Client: A lysine on one of this target's helices sits among acidic and hydrophobic antibody side chains. The target is a DUF2786 domain-containing protein from Dysgonomonas, and the binder is an Fv.

Target sequence: MTKSDLIRKIKLILKHDNINKAENAGAKQGLEKALEILESNQRDLSGLDELDTTQAKAIAKFAIDFNNMKHNGEFFVALGESIEGKVPDEQFYKKLWKIMDEQNKKS

Starting Fv: VH: QVQLQQPGAELVQPGTSVRLSCKASGYTFTRYDMHWVKQRPGQGLEWIGEIIPEIDKVNYNEKFKTKATLTVDKSSSTAYMQLSSLTSEDSAVYYCTRLDYTTNALDYWGQGTLVTVSA VL: DIQMTQSPASLSASVGETVTITCRASGNINNYLAWYQQKQGKSPQLLVYNANNLADGVPSRFSGSESGTQYSLKINSLQPEDFGSYYCQHSRYSSSTFGSGTKLELK

This is the structural model for those sequences.
């Protein structure tokens, strides 16, 4: 997916009512940071240490990795489905893990 | 060429309802959100709400939540706003305008519909 | 909700002068701020998006800037066509707020 499509997808996730649930606070913070990273084309890891949770940091790092052309943005689609309640939490973690594992196997 | 076509004027009676239309052309309707904005004579701009065609979601300014109802017809690329229980306070120009996600701004505006609620 | 405080409410200036209009946000809006021009009897037109980017076709005498939660629109060397009303607006996720407006009048 293009960067423009990814930014749009993330903004749609942030418009969903479920983003404001307590269990999604780390996801919300991470997605807000991800937008800053994508819109500025940031390619380094600066600013991640100010995020409150490992989840927020991981989400922000996926945006950095996208700018470095390390993946195609499928992580954000999976995250959005989980927030929207379309995928059970166990299936979300399995899908997310699979995406992260595939990304780590890049030469 | 992006266009948002609105009727120029509506003369309506107090206590009735009116449905304002905004026909979009020149772009993919579902890729952009439609916003509605009120402007009373000599006054500023007031955000009414937005409709997000891709996910069928509406977000309202709390002030307008019981006054306005936003809908779309995706097949005709047309957005609608219904105003209910009209009073003289509803006499205004009503704009439809498109949000672009890349800029996060309202980049194209209709010419506005002047609604006049007769006393 | 985020409040936008726009000032001044009105401003008188001569052709060739430089003017500045400000908006202050009550919280962090991550530069999701736009400026609009509205001439008498016409629809608003986008001037600036994301705090400091000129929309297509907008003359370079217009510029936007930000410092913290304060946002400014500067118009260098006013032209006769620049007189009218100006509005800031934030649009972040599921809500939007316009500033109260600034009427720019010929002195």
């Amino acid at each position: 997916m293009t960067k423009s499509d990814l930014i749009r997808k993330i903004k749609l996730i942030l418009k969903h009512d479920n983003i404001n649930k307590a269990e999604n606070a780390g996801a919300k913070q991470g997605l807000e940071k991800a937008l800053e990273i994508l819109e500025s084309n940031q390619r380094d890891l600066s600013g991640l240490d100010e995020l409150d949770t490992t989840q927020a940091k991981a989400i922000a790092k996926f945006a950095i990795d996208f700018n470095n052309m390390k993946h195609n943005g499928e992580f954000f689609v999976a995250l959005g489905e989980s927030i929207e309640g379309k995928v059970p939490d166990e299936q979300f973690y399995k899908k997310l893990w699979k995406i992260m594992d595939e990304q780590n196997k890049k030469s | 060429q992006v266009q948002l076509q609105q009727p120029g004027a509506e003369l309506v009676q107090p206590g009735t309802s009116v449905r304002l239309s905004c026909k979009a052309s020149g772009y993919t309707f579902t890729r952009y959100d439609m916003h509605w904005v009120k402007q009373r004579p000599g006054q500023g701009l007031e955000w009414i709400g937005e409709i997000i065609p891709e996910i069928d979601k509406v977000n309202y300014n709390e002030k307008f939540k019981t006054k306005a109802t936003l809908t779309v017809d995706k097949s005709s690329s047309t957005a609608y706003m219904q105003l209910s229980s009209l009073t003289s306070e509803d006499s205004a120009v009503y704009y439809c305008t498109r949000l672009d996600y890349t800029t996060n701004a309202l980049d194209y505006w209709g010419q506005g519909t002047l609604v006049t609620v007769s006393a | 909700d985020i409040q936008m405080t726009q000032s001044p409410a009105s401003l008188s200036a001569s052709v060739g002068e430089t003017v500045t209009i400000t908006c202050r946000a009550s919280g962090n809006i991550n530069n999701y701020l736009a400026w609009y021009q509205q001439k008498q009897g016409k629809s608003p037109q986008l001037l600036v998006y994301n705090a400091n980017n000129l929309a297509d076709g907008v003359p370079s005498r217009f510029s936007g800037s930000e410092s913290g939660t304060q946002y400014s629109l500067k118009i260098n060397s006013l032209q006769p066509e620049d007189f009218g009303s100006y509005y800031c607006q934030h649009s972040r996720y599921s809500s939007s707020t316009f500033g109260s407006g600034t009427k720019l009048e010929l002195k």

How do they fit together?

Consultant: Every structure and binding outcome here is computed, not measured. I label antibody residues HC or LC for heavy or light chain and leave target residues unprefixed, numbering each chain sequentially.

Your lysine is K15. It forms salt bridges with HC D33 and HC E50 and lies against HC I52 and HC Y101. Nearby, R8 meets HC T30, HC R31 and HC E54, while the light chain reaches L14, E32 and E39. This Fv is the working design until a swap improves on it.

Client: What does the first trial, HC Y101I, do?

Consultant: It is expected to give a far weaker binder. The CDR-H3 tyrosine lies across R8, K11, L12 and K15, with a backbone hydrogen bond to K11. With isoleucine, no reliable binding arrangement emerges. A short, branched side chain probably cannot cover that stretch of helix.

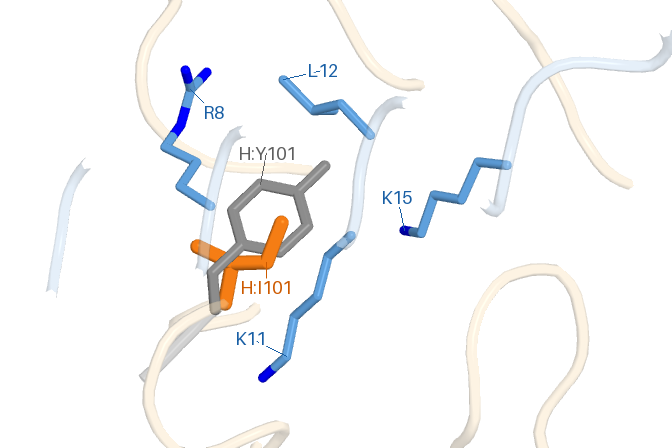
HC Y101I beside R8, K11, L12 and K15, with the old side chain gray, the new one orange and target residues blue. The close-ups each come from a single predicted structure, whose polar contacts are dashed; the description keeps to bonds found in a majority of the models.

Client: And LC Y32R, in CDR-L1?

Consultant: Expect a much weaker binder. The tyrosine hydrogen-bonds to E39. Arginine could in principle pair with that acid, yet the variant cannot be placed with confidence, suggesting that opposite charge is no substitute for the tyrosine's fit.

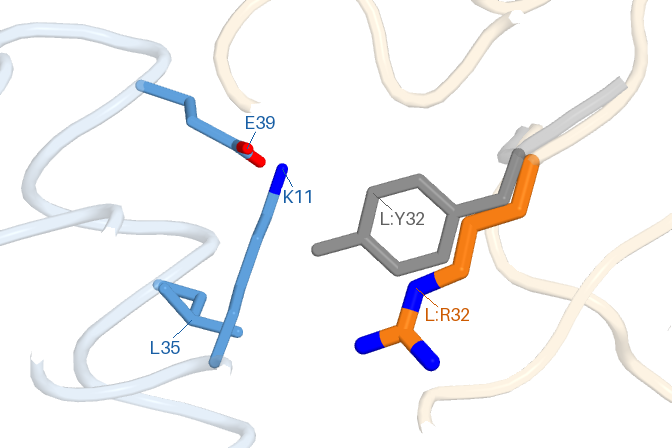
LC Y32R overlaid on the earlier pose, near K11, L35 and E39.

Client: How about LC S91H?

Consultant: This is expected to be a stronger binder, and it becomes the working design. The CDR-L3 serine has no lasting target contact, whereas histidine just brushes K15. It may fill spare room, though so light a touch explains little.

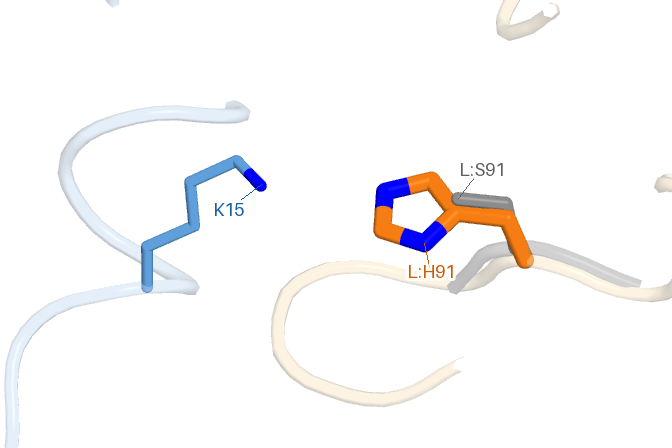
LC S91H beside K15.

Client: What happens with HC D33W?

Consultant: A far weaker binder is predicted. This CDR-H1 swap removes a salt bridge to K15 and leaves no convincing complex. Both the lost charge and the added bulk could be responsible.

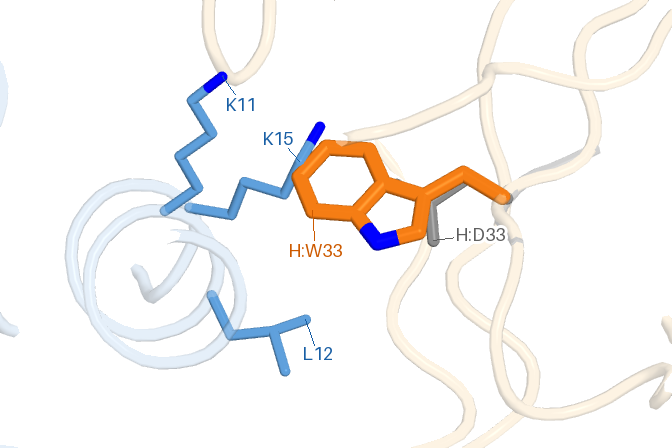
HC D33W on the earlier pose, with K11, L12 and K15.

Client: Suppose HC D33E, HC E54S, HC N59L and HC Y101R come together?

Consultant: The expected result is a much weaker binder. Beforehand, HC D33 pairs with K15, HC E54 pairs with R8, HC N59 grazes K15 and HC Y101 covers the helix. Afterwards, the binding mode is unresolved. Arginine among basic target residues looks unfavorable, but no swap can be blamed individually.

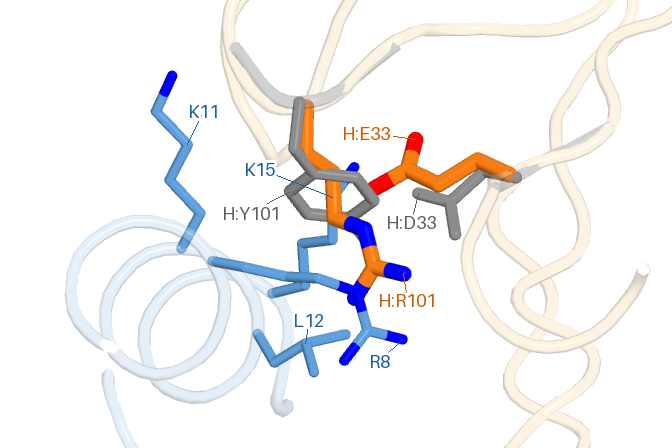
HC Y101R and HC D33E on the earlier pose, with R8, K11, L12 and K15.

Client: What about HC R31Q?

Consultant: That is expected to be a weaker binder. In CDR-H1, glutamine keeps the backbone hydrogen bond to R8 and replaces a close approach of positive charges with hydrogen bonding. However, it loses arginine's salt bridge to D5 and its packing against R8, which apparently matter more.

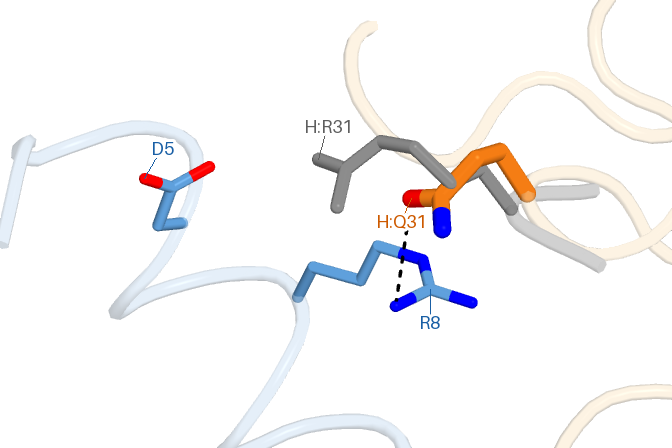
HC R31Q near D5 and R8.

Client: And LC H91Y?

Consultant: The prediction is a weaker binder, so histidine stays. Tyrosine hydrogen-bonds to K15, HC N104 gains a hydrogen bond to K11, and LC R92 engages E32 more closely. Meanwhile, HC Y101 loses its packing with L12, as does LC Y93 with L35. Those hydrophobic contacts may be worth more than the gains.

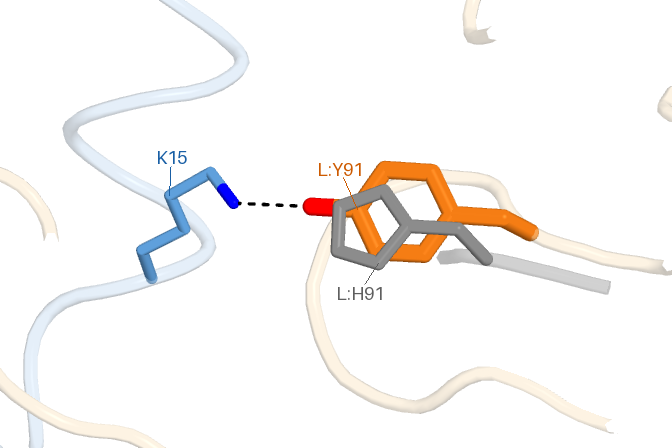
LC H91Y beside K15.

Client: How does HC I52D fare in CDR-H2?

Consultant: It is expected to be a far weaker binder. Isoleucine rests against K15, while the aspartate variant finds no dependable placement. Lysine has a long hydrocarbon stem, and this position probably suits a nonpolar partner for that stem better than another acid.

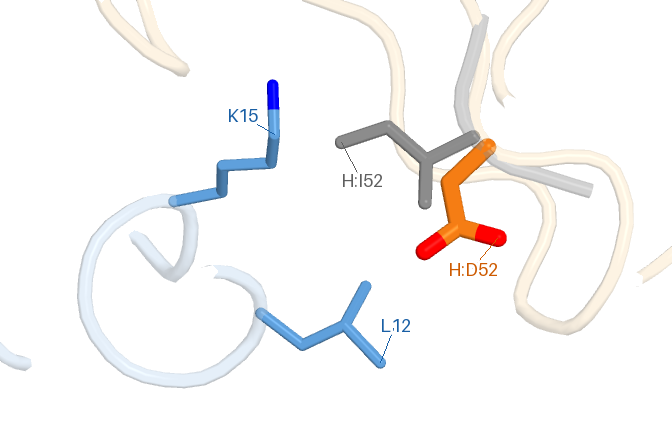
HC I52D on the earlier pose, with L12 and K15.

Client: What of a trial combining HC R31K, HC Y101Q, LC R92K and LC Y93W?

Consultant: A much weaker binder is expected. The original heavy-chain residues engage D5 and the helix from R8 to K15. LC R92 skims E32, and LC Y93 lies against L14, E32 and L35. The variant yields no trustworthy structure, so the contacts cannot single out a cause.

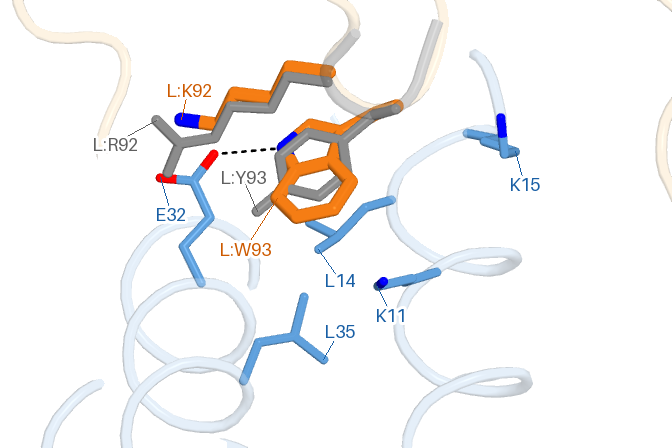
LC Y93W and LC R92K with K11, L14, K15, E32 and L35.

Client: And HC E50D and HC T102D with LC R92K and LC Y93W?

Consultant: Together they are expected to make a stronger binder, and all four enter the working design. LC W93 spreads its larger ring over K11, L14 and L35 and hydrogen-bonds to E32, while LC K92 forms a salt bridge with E32. HC D102 turns a faint touch on S4 into a hydrogen bond, but the shorter HC D50 loses the bridge to K15.

Elsewhere, HC I55 and HC K57 gain contacts with K15, while hydrogen bonds from HC T30 to R8 and LC Y32 to E39 disappear. Credit belongs to the group. Since the light-chain pair also appears in the previous trial, the loss there probably involves the heavy-chain swaps.

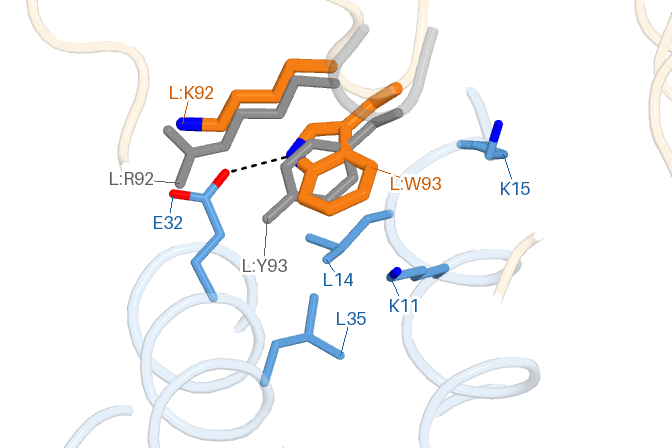
LC Y93W and LC R92K among K11, L14, K15, E32 and L35.

Client: Where does HC I55W lead?

Consultant: To a far weaker binder, by prediction. This CDR-H2 isoleucine now sits against K15, and with tryptophan the docking becomes uncertain. The large ring may simply lack room.

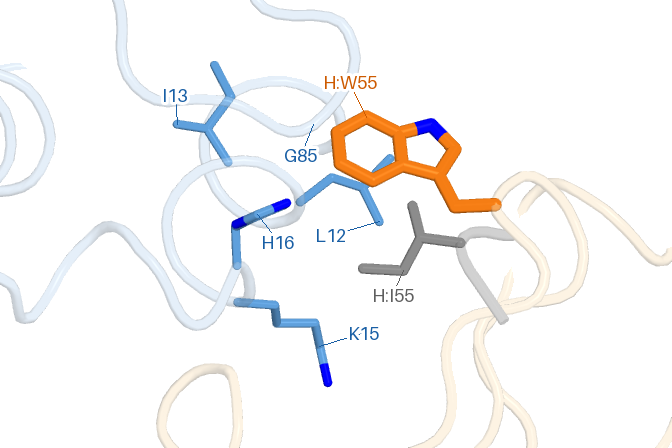
HC I55W with L12, I13, K15, H16 and G85.

Client: What does HC K57P do?

Consultant: Expect a much weaker binder. The lysine hydrogen-bonds to the K15 backbone and lies against D17, forming a salt bridge. Proline cannot supply that bond or charge and may distort CDR-H2. No credible complex emerges.

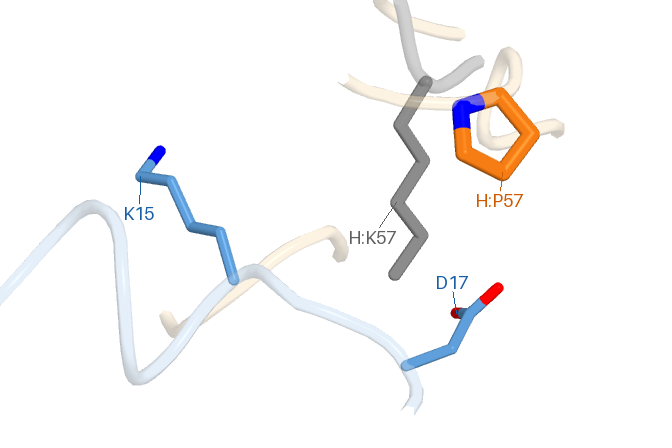
HC K57P on the earlier pose, with K15 and D17.

Client: And HC R31E?

Consultant: It is expected to be a far weaker binder. The backbone hydrogen bond to R8 survives, but packing against R8 goes, as it does with glutamine. Although the working design shows no bridge to D5 at this stage, repulsion from that nearby acid could explain why glutamate costs so much.

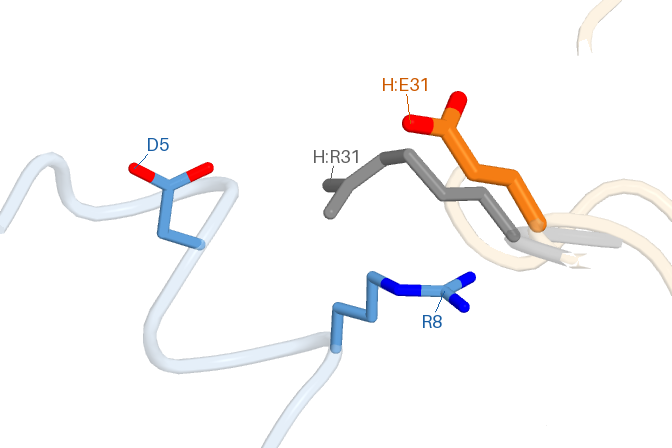
HC R31E near D5 and R8.

Client: How about HC R31L, HC V58I, HC D102L and LC W93Y together?

Consultant: That set is predicted to produce a much weaker binder. It replaces the arginine against R8, the aspartate bonded to S4 and the tryptophan over K11, L14 and L35; only HC V58 has no regular target contact. The variant's placement is unreliable, and the individual effects cannot be separated.

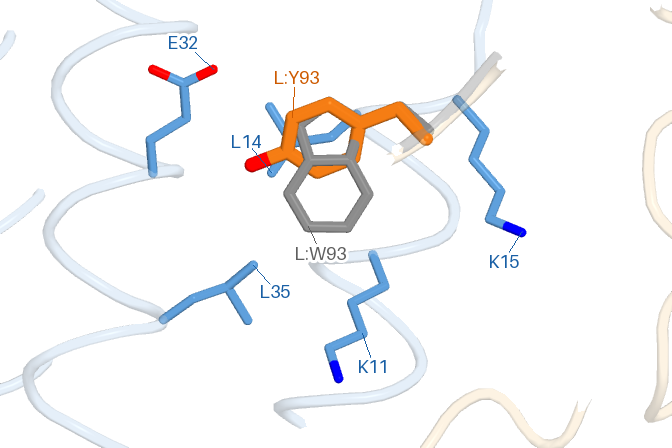
LC W93Y with K11, L14, K15, E32 and L35.

Client: What comes of HC D33A?

Consultant: A far weaker binder is expected. The salt bridge to K15 becomes impossible, and no clear binding mode remains. Since small alanine and large tryptophan both fare badly, the missing charge is the likely common cause.

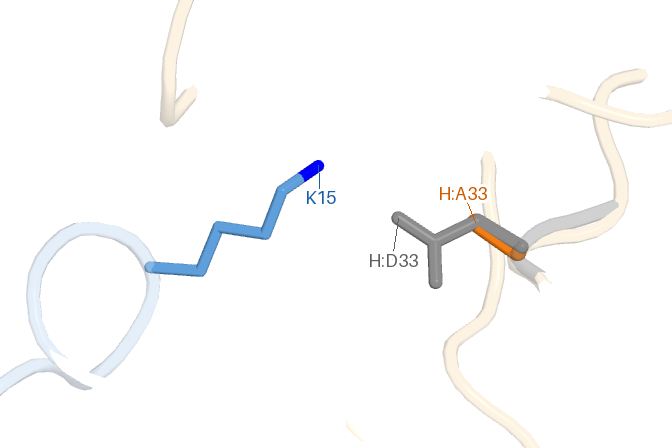
HC D33A on the earlier pose, beside K15.

Client: And LC Y32F?

Consultant: The expectation is a much weaker binder. Tyrosine only grazes L35 and E39 in the working design, yet removing its hydroxyl leaves the complex poorly defined. Those contacts do not explain so large a loss, though the starting hydrogen bond to E39 suggests a role for the hydroxyl.

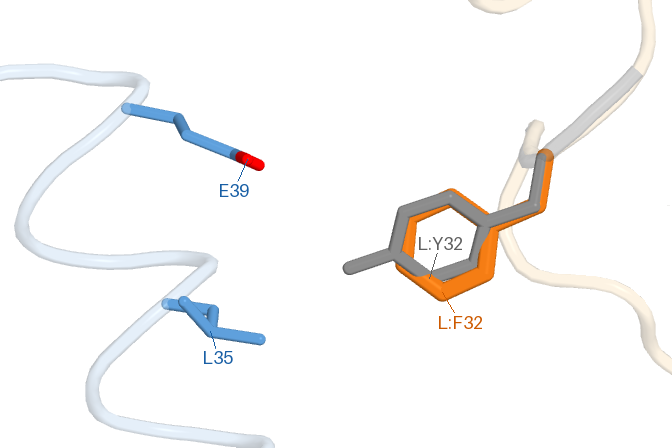
LC Y32F on the earlier pose, with L35 and E39.

Client: What about HC V58I alone?

Consultant: It is expected to be a stronger binder, and the swap joins the working design. Neither side chain makes a sustained target contact, and neighboring HC K57 loses its packing with D17. The contacts leave the gain unexplained, although an adjustment within CDR-H2 is possible.

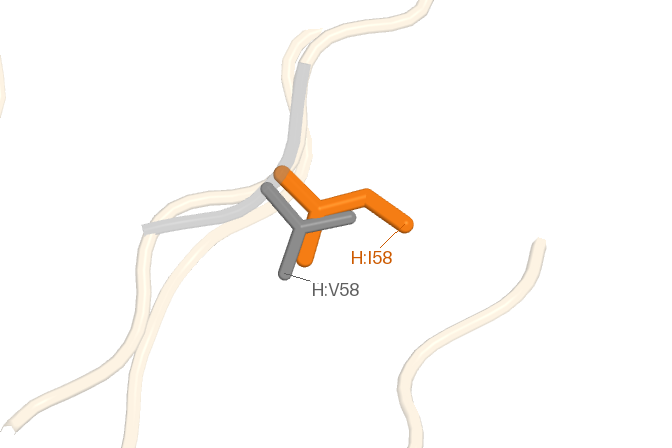
HC V58I, with no target residue close enough to draw.

Client: And HC T103Y?

Consultant: Predicted binding is about the same, so the working design keeps threonine. Neither residue engages the target consistently from this CDR-H3 position, which may be why the ring is tolerated.

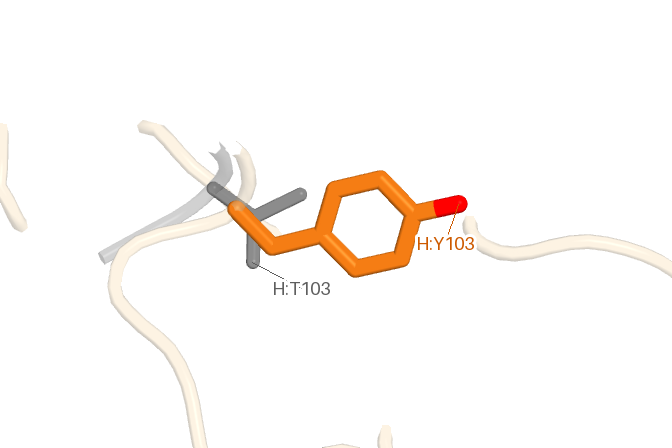
HC T103Y, with no target residue within drawing range.

Client: Which design is best overall?

Consultant: The one carrying HC E50D, HC V58I, HC T102D, LC S91H, LC R92K and LC Y93W. It is expected to be a far stronger binder than the start, with moderate confidence in the modelled interface.

Final Fv: VH: QVQLQQPGAELVQPGTSVRLSCKASGYTFTRYDMHWVKQRPGQGLEWIGDIIPEIDKINYNEKFKTKATLTVDKSSSTAYMQLSSLTSEDSAVYYCTRLDYDTNALDYWGQGTLVTVSA VL: DIQMTQSPASLSASVGETVTITCRASGNINNYLAWYQQKQGKSPQLLVYNANNLADGVPSRFSGSESGTQYSLKINSLQPEDFGSYYCQHHKWSSSTFGSGTKLELK

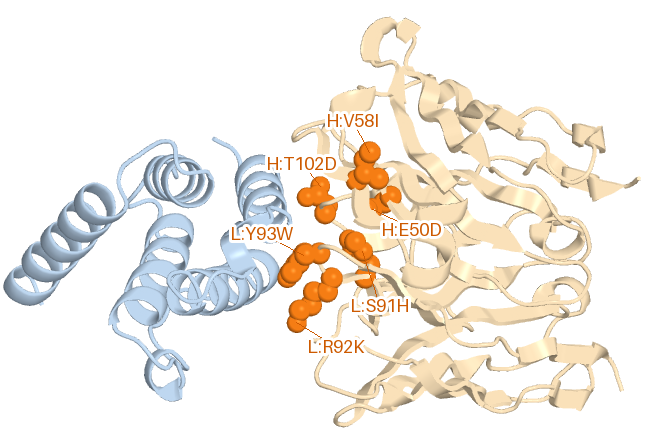
The whole final complex, with the target pale blue, the binder pale orange and side chains that differ from the start as orange spheres.

Client: So what does this target want from a binder?

Consultant: The predictions favor meeting K15 with both charge and packing: aspartate at HC 33, isoleucines at HC 52 and HC 55, and histidine at LC 91, which hydrogen-bonds to it in the final model. They favor tyrosine at HC 101 across the helix, arginine at HC 31 for R8 and D5, lysine at HC 57 for D17, and tyrosine at LC 32 for E39. Isoleucine at HC 58 seems to help indirectly.

LC W93 over the hydrophobic patch, LC K92 at E32 and HC D102 at S4 are supported only as a group with HC D50. HC E54 pairs with R8 but is never changed alone.

The predictions argue against removing the acid at HC 33, putting an acid at HC 31 or HC 52, placing a bulky ring at HC 55 or proline at HC 57, dropping the hydroxyl at LC 32, and trading hydrophobic packing for extra hydrogen bonds.